Q: The target is a ribosome recycling factor domain-containing protein from Alphaproteobacteria: MGLRAGRANPAMLEPIMVDAYGSKMPLNQVGNVSAPESRLLTVSVWDASMAPAVEKAIRESDLGLNPMAEGGLIRVPIPDLSEERRKDMVKVAARYAEACKVAMRNIRRDGIEIARKAEKKG

The starting design is a 64-residue minibinder: MLEKLREEYEAGRRALRLATGLFEFYADPPPSEETEKTARAIAEASEDADEARAILERLEKLLQ

Computed backbone of the complex, before any changes:
């Protein structure tokens, strides 16, 4: 049983881009991400030859994770972080939220302009 | 044009899911100034995402 706070969520690995087949793609497109325990994530790659690339991408992601590959399965234990490190991860969360806001505001701006042009031609 | 906006929407939704997951997993009670700032950013991002979805739905109808 884990702590009352926090449960591993496959979405934690979602922004990780893996160099696959000469291009970058989201981790969930190269394998299945699961959370079999509250402090463990696993990635089961579709192609076992991709396991080293997935392990490298997770390790380099700045999420403080140390993956362990076993053939076509990568185990990603979630360490019990200090209070200071947890605060750092909360700041990381804010950065991703801001990235979302920027993306959505671009859509609002561009989408409204397209709609206005379409209605003017009407 | 619409395809590009859809791609940006999906990228933003992925970022929002990560932000939410990180916050729920790592944020400690009681709330601090940084925790509250992050929570506000997530809530604002969620509202912006809902608005963006509505705009895309409107564009799909206008451009049929």
């Amino acid at each position: 049983m884990g702590l009352r706070a926090g449960r591993a969520n496959p979405a934690m690995l979602e922004p990780i881009m893996v160099d696959a087949y000469g291009s970058k793609m989201p981790l969930n497109q190269v394998g299945n991400v699961s959370a079999p325990e509250s402090r463990l994530l696993t990635v089961s790659v579709w192609d076992a030859s991709m396991a080293p690339a997935v392990e490298k991408a997770i390790r380099e992601s700045d999420l403080g994770l140390n993956p362990m590959a076993e053939g076509g399965l990568i185990r990603v234990p979630i360490p019990d972080l200090s209070e200071e490190r947890r605060k750092d991860m909360v700041k990381v969360a804010a950065r991703y939220a801001e990235a979302c806001k920027v993306a959505m505001r671009n859509i609002r701006r561009d989408g409204i302009e397209i709609a206005r042009k379409a209605e003017k031609k009407g | 044009m619409l395809e590009k906006l859809r791609e940006e929407y999906e990228a933003g939704r992925r970022a929002l899911r990560l932000a939410t997951g990180l916050f729920e997993f790592y944020a400690d009670p009681p709330p601090s100034e940084e925790t509250e700032k992050t929570a506000r950013a997530i809530a604002e991002a969620s509202e912006d995402a809902d608005e963006a979805r509505a705009i895309l739905e409107r564009l799909e109808k206008l451009l049929q």

How does it sit?

A: Its two helices lie along the target's helical stretch from Glu83 to Glu119. The first also reaches target Met12 and Glu14, and salt bridges flank a largely hydrophobic interface. The structures, and every verdict on binding, are computed rather than measured.

Q: Is binding to the target preserved in the binder's I55V mutant?

A: Essentially preserved, by prediction, so the starting design remains the current lead. On the second helix, valine touches target Arg108, Gly111 and Ile112 just as isoleucine does. The extra carbon seems dispensable.

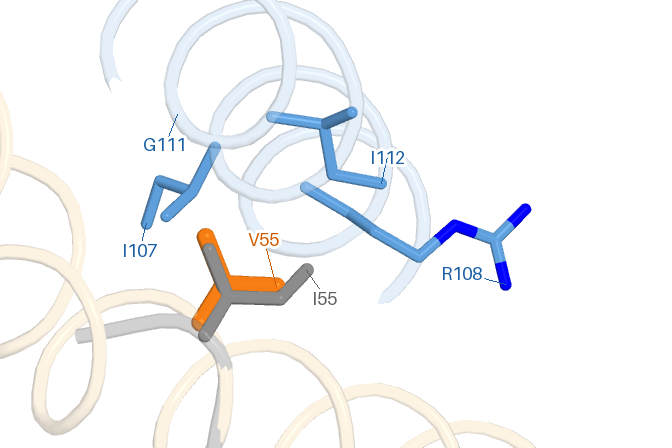
I55V beside target Arg108, Gly111 and Ile112, with the old side chain gray, the new one orange and target residues blue. Throughout, dashed lines are the polar contacts of just the one model drawn; the discussion ignores those that don't recur across predictions.

Q: Tell me what L18S does to affinity.

A: It raises predicted affinity and becomes the current lead. On the first helix, Leu18 rests against target Met12, Pro15 and Tyr96. Serine keeps the latter two and hydrogen-bonds to the Met12 backbone, while binder Leu22 now reaches Met12. A small polar group may fit more comfortably beside that backbone.

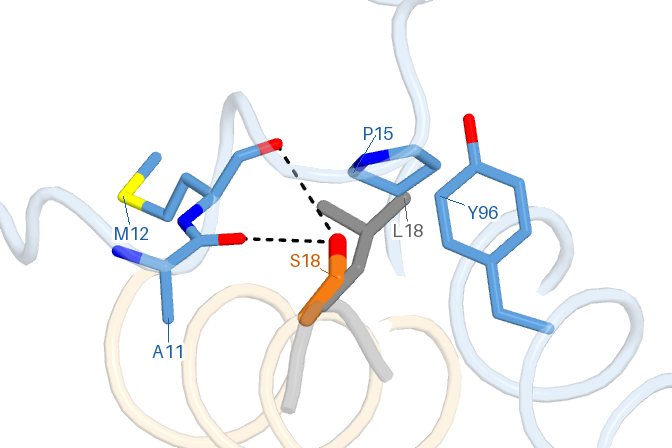
L18S with target Met12, Pro15 and Tyr96.

Q: With R17E, is binding tightened or loosened?

A: Loosened, the prediction suggests. Binder Arg17 forms a salt bridge with target Glu14, whereas glutamate finds no lasting partner, probably because like charges repel. Binder Arg14 also loses contacts, and the Ser18 hydrogen bond disappears.

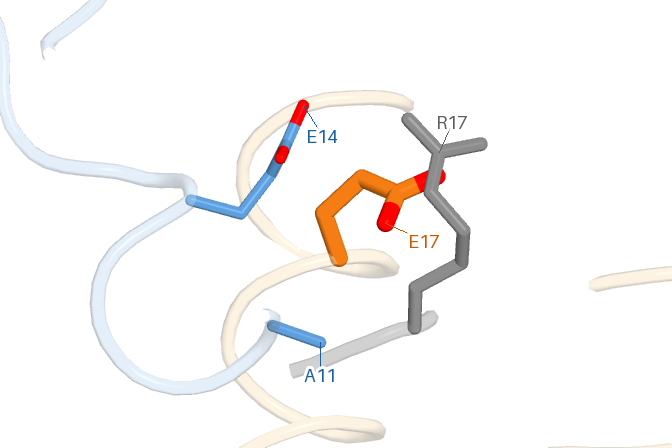
R17E near target Ala11 and Glu14.

Q: With E34V, does the binder become less sticky?

A: No, it is predicted to be stickier, and the mutation joins L18S in the current lead. On the second helix, Glu34 only grazes target Lys91. Valine nestles against both Val90 and Lys91, plausibly supplying nonpolar surface that suits this patch.

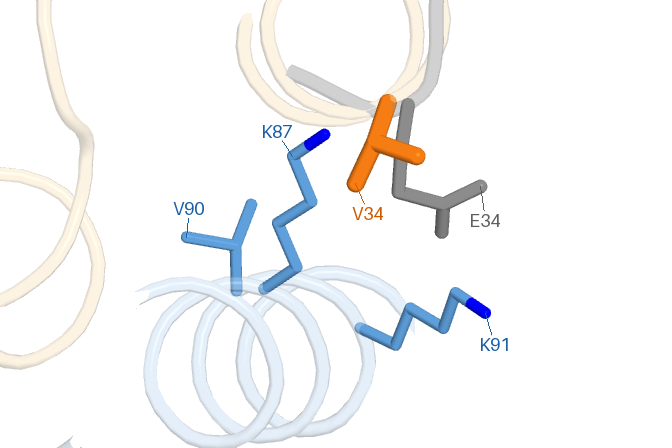
E34V beside target Val90 and Lys91.

Q: Does S18F+R58K preserve binding?

A: Yes, predicted binding is about the same, and the current lead stands. Phe18 gives up the hydrogen bond but spreads across target Met12, Glu14, Pro15, Leu63 and Tyr96. On the second helix, Lys58 loses arginine's contact with target Ala115 and its salt bridge to Glu119. A gain may offset a loss, but the effects cannot be separated.

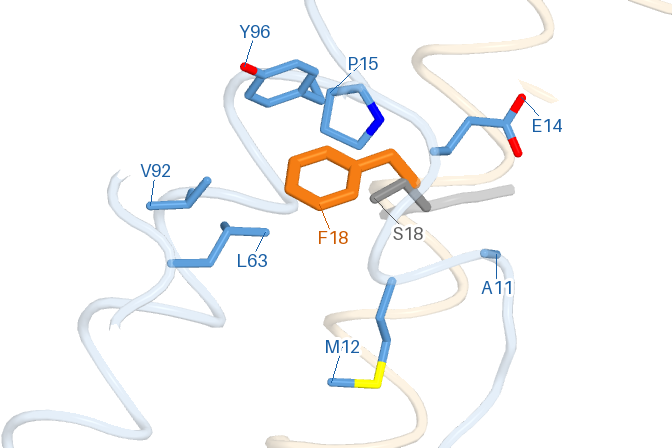
S18F among target Met12, Glu14, Pro15, Leu63 and Tyr96.

Q: What does A49S do to affinity?

A: It lowers predicted affinity. Alanine and serine both touch target Met104 from the second helix, so that contact alone doesn't explain it. A hydroxyl may be unwelcome against this greasy side chain, and the distant Arg14 and Ser18 of the binder also lose interactions.

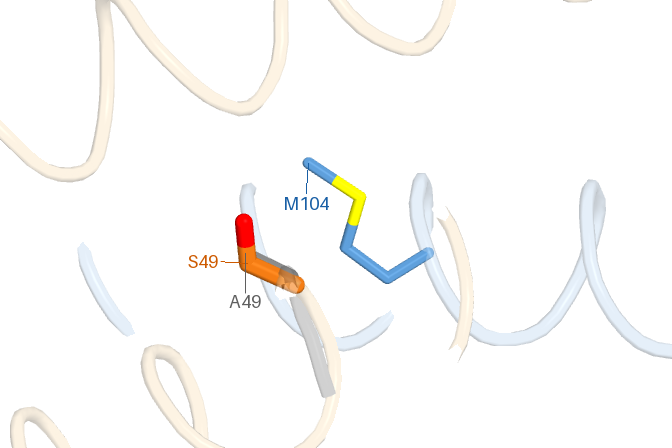
A49S beside target Met104.

Q: Is binding tighter or looser with Y9F+A49S?

A: Looser, as modelled. Phe9, on the first helix, keeps tyrosine's contacts with target Met104 and Ile107, and Ser49 still meets Met104. The binder's Ser18 hydrogen bond is again lost. Since A49S is unfavorable alone, it could account for the drop, and Y9F does not rescue it.

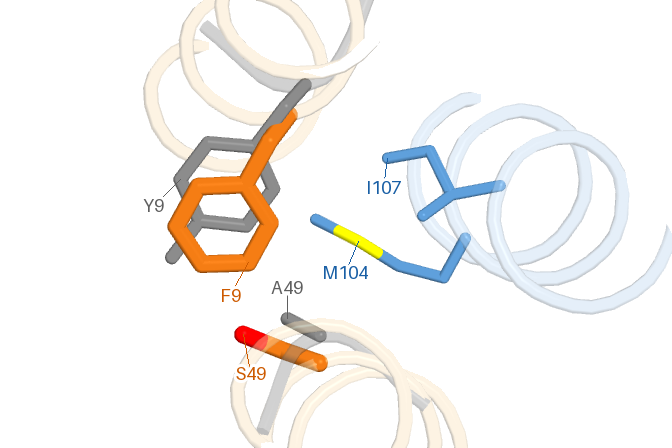
Y9F+A49S with target Met104 and Ile107.

Q: Does D48E make the binder less sticky?

A: No, it is expected to be equally sticky, so Asp48 stays. The longer side chain on the second helix trades packing against target Met104 for Lys101 and Arg105. Both acids form a salt bridge with Arg105, which may be why the exchange is even.

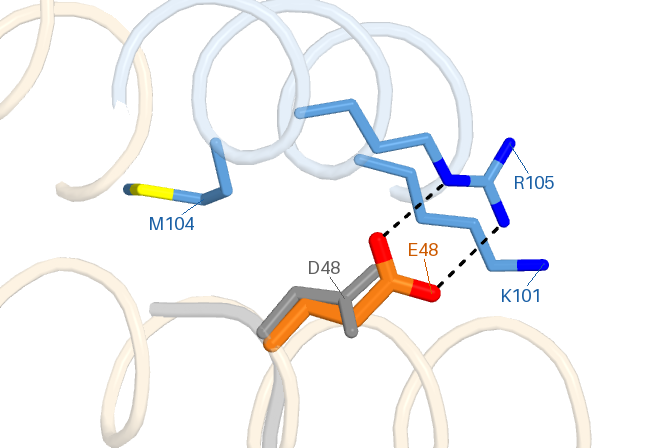
D48E among target Lys101, Met104 and Arg105.

Q: Is binding preserved with R14F?

A: No, predicted binding is greatly reduced. On the first helix, binder Arg14 lies against target Glu14 and Pro26. Phenylalanine keeps Glu14 but exchanges Pro26 for Pro15, while binder Arg17 loses its packing on Glu14 and Ser18 its hydrogen bond. A rigid, uncharged ring seems a poor substitute for a flexible, positive side chain near that acid.

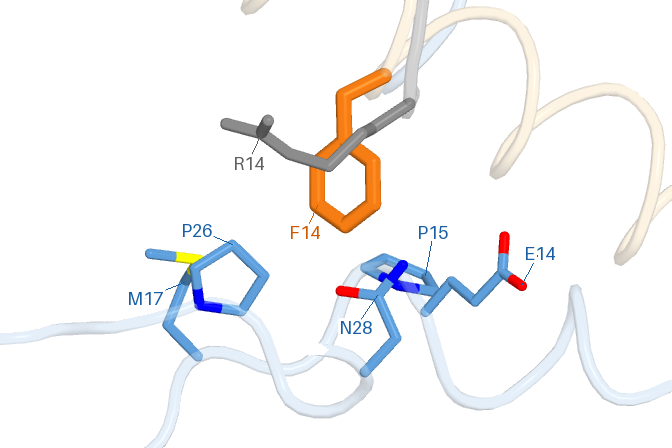
R14F near target Glu14, Pro15 and Pro26.

Q: Tell me how S18I affects affinity.

A: Predicted affinity falls sharply. Isoleucine retains target Pro15 and Tyr96 but cannot make serine's hydrogen bond, and binder Arg14 and Leu22 lose contacts too. Neither bulk nor the missing bond is a full explanation, since phenylalanine is tolerated alongside R58K. Branching close to the backbone may be the difficulty.

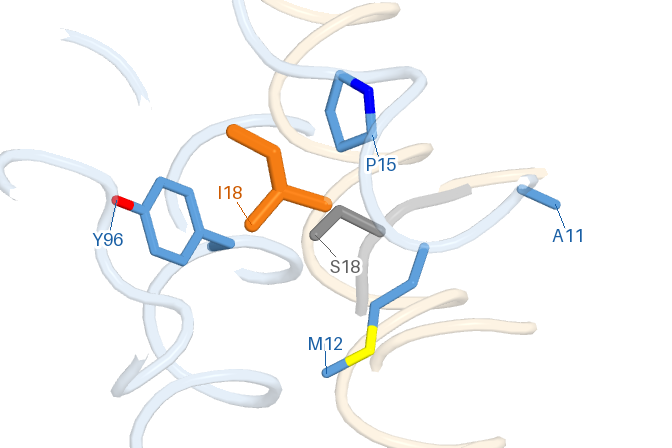
S18I with target Met12, Pro15 and Tyr96.

Q: Does E44D tighten or loosen binding?

A: Seemingly neither, in the prediction, and Glu44 stays. The shorter acid on the second helix still touches target Lys101. It loses the salt bridge there but also escapes the like charge of target Glu98, so the two changes may cancel.

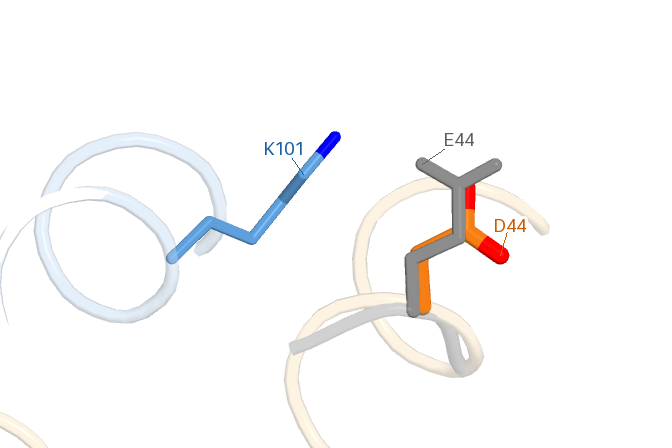
E44D beside target Lys101.

Q: With S18G+V34T, is the binder less sticky?

A: No, it is predicted to be stickier, and this mutant becomes the current lead. Gly18 loses the hydrogen bond and only brushes target Ala11, Met12, Pro15 and Tyr96. Thr34 keeps target Val90 but lets go of Lys91. Binder Leu22 gains target Val92, yet the contacts don't clearly explain the improvement, and neither mutation can take the credit alone.

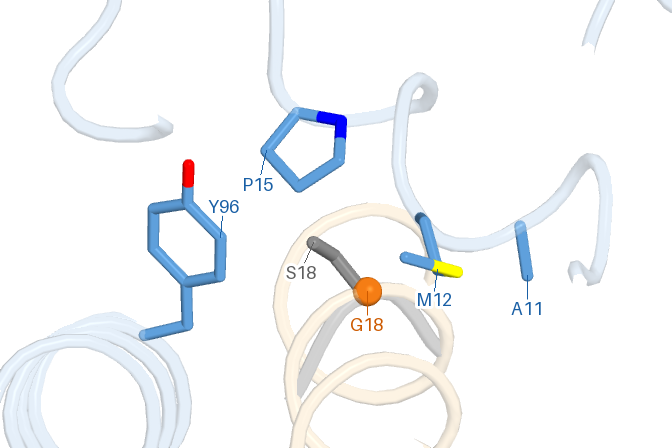
S18G near target Ala11, Met12, Pro15 and Tyr96.

Q: Does the Y26I mutant preserve binding?

A: No, modelled binding is reduced. Late in the first helix, Tyr26 lies across target Leu81, Arg86 and Met89. Isoleucine exchanges Leu81 for Val90, binder Asp28 loses its salt bridge to Arg86, and binder Thr34 loses Val90. The broad ring may help organize this end of the interface.

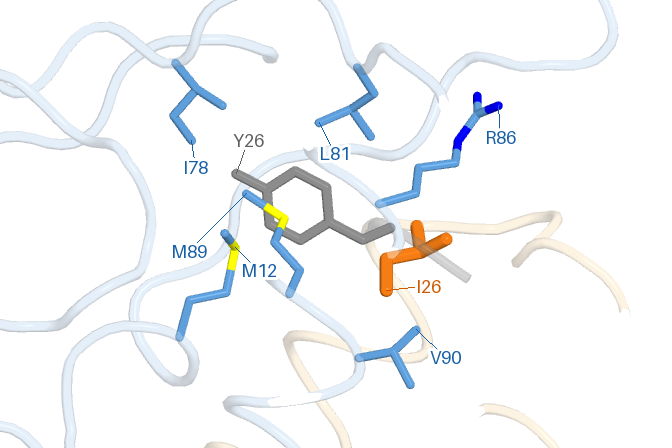
Y26I among target Leu81, Arg86, Met89 and Val90.

Q: What happens to affinity with E51D?

A: Predicted affinity is about unchanged, and the mutation is not kept. On the second helix, Glu51 hardly reaches target Arg108, whereas aspartate forms a salt bridge with it. Such a pair may earn little if it stays exposed to water.

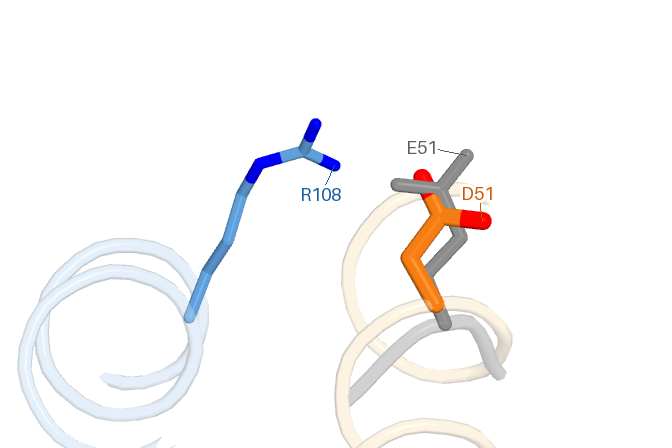
E51D beside target Arg108.

Q: With Y9M, is binding tightened or loosened?

A: Apparently neither, as computed, so Tyr9 stays. Methionine covers the same target Met104 and Ile107, suggesting that this position can make do with hydrophobic surface and no aromatic ring.

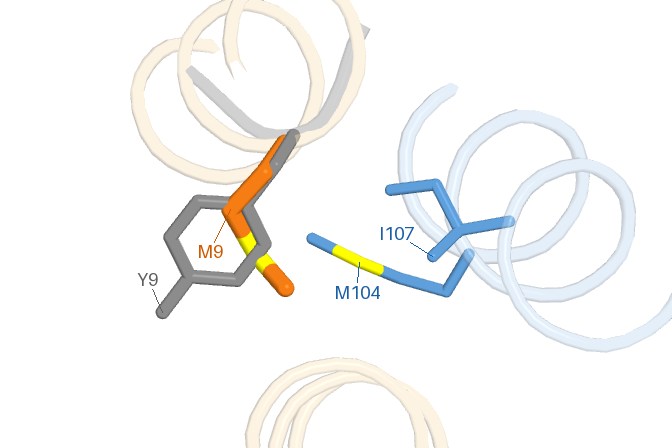
Y9M with target Met104 and Ile107.

Q: Does D48E make the current lead less sticky, now that it carries Gly18 and Thr34?

A: No, predicted stickiness is again about equal, and Asp48 stays. Here aspartate touches only target Met104. Glutamate moves to Lys101 and Arg105 and adds a salt bridge with Arg105, perhaps just repaying the lost packing.

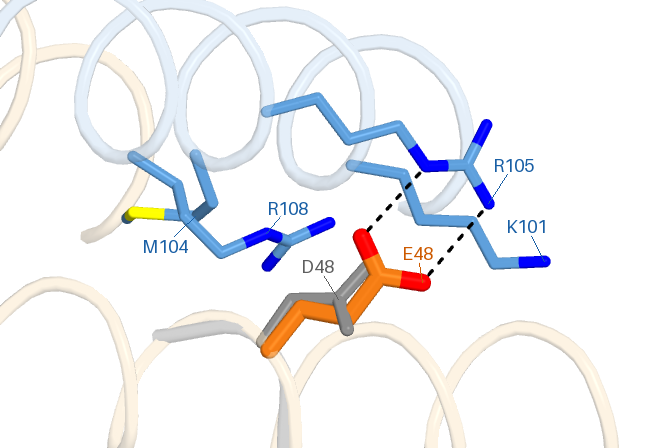
D48E with target Lys101, Met104 and Arg105.

Q: Which design comes out best overall?

A: The S18G+V34T mutant, which is L18G+E34T relative to the start. Its predicted binding is far better than the starting design's, and its interface is modelled with confidence.

Its sequence is: MLEKLREEYEAGRRALRGATGLFEFYADPPPSETTEKTARAIAEASEDADEARAILERLEKLLQ

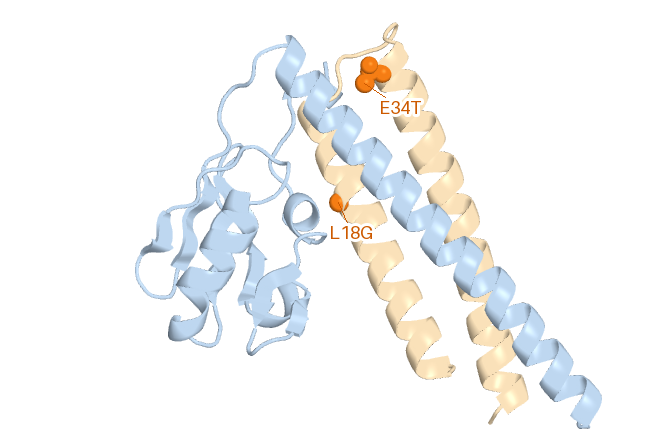
The final complex, with the target pale blue, the binder pale orange and side chains that differ from the start as orange spheres.

Q: What does this target want from a binder?

A: The predictions favor a hydrophobic core along the target's helix. Binder Ala19 and Leu22 cover target Ala93 and Tyr96, while binder Tyr9, Ala49 and Ala52 gather at Met104. Binder Phe25 lies on target Met12 and Ile78, and Tyr26 on Leu81, Arg86 and Met89. Of these, only 9, 26 and 49 are varied here: methionine serves at 9, while tyrosine is preferred at 26 and alanine at 49.

They also favor arginines at binder positions 14 and 17, beside target Glu14. Position 18 does best small, as serine or as glycine paired with Thr34. Position 34 suits a compact side chain against target Val90, either valine or, with Gly18, threonine. Conservative swaps at 44, 48, 51 and 55 matter little, even when they add a salt bridge.

The changes to avoid, by prediction, are phenylalanine at 14 and isoleucine at 18 above all, followed by glutamate at 17, isoleucine at 26 and serine at 49.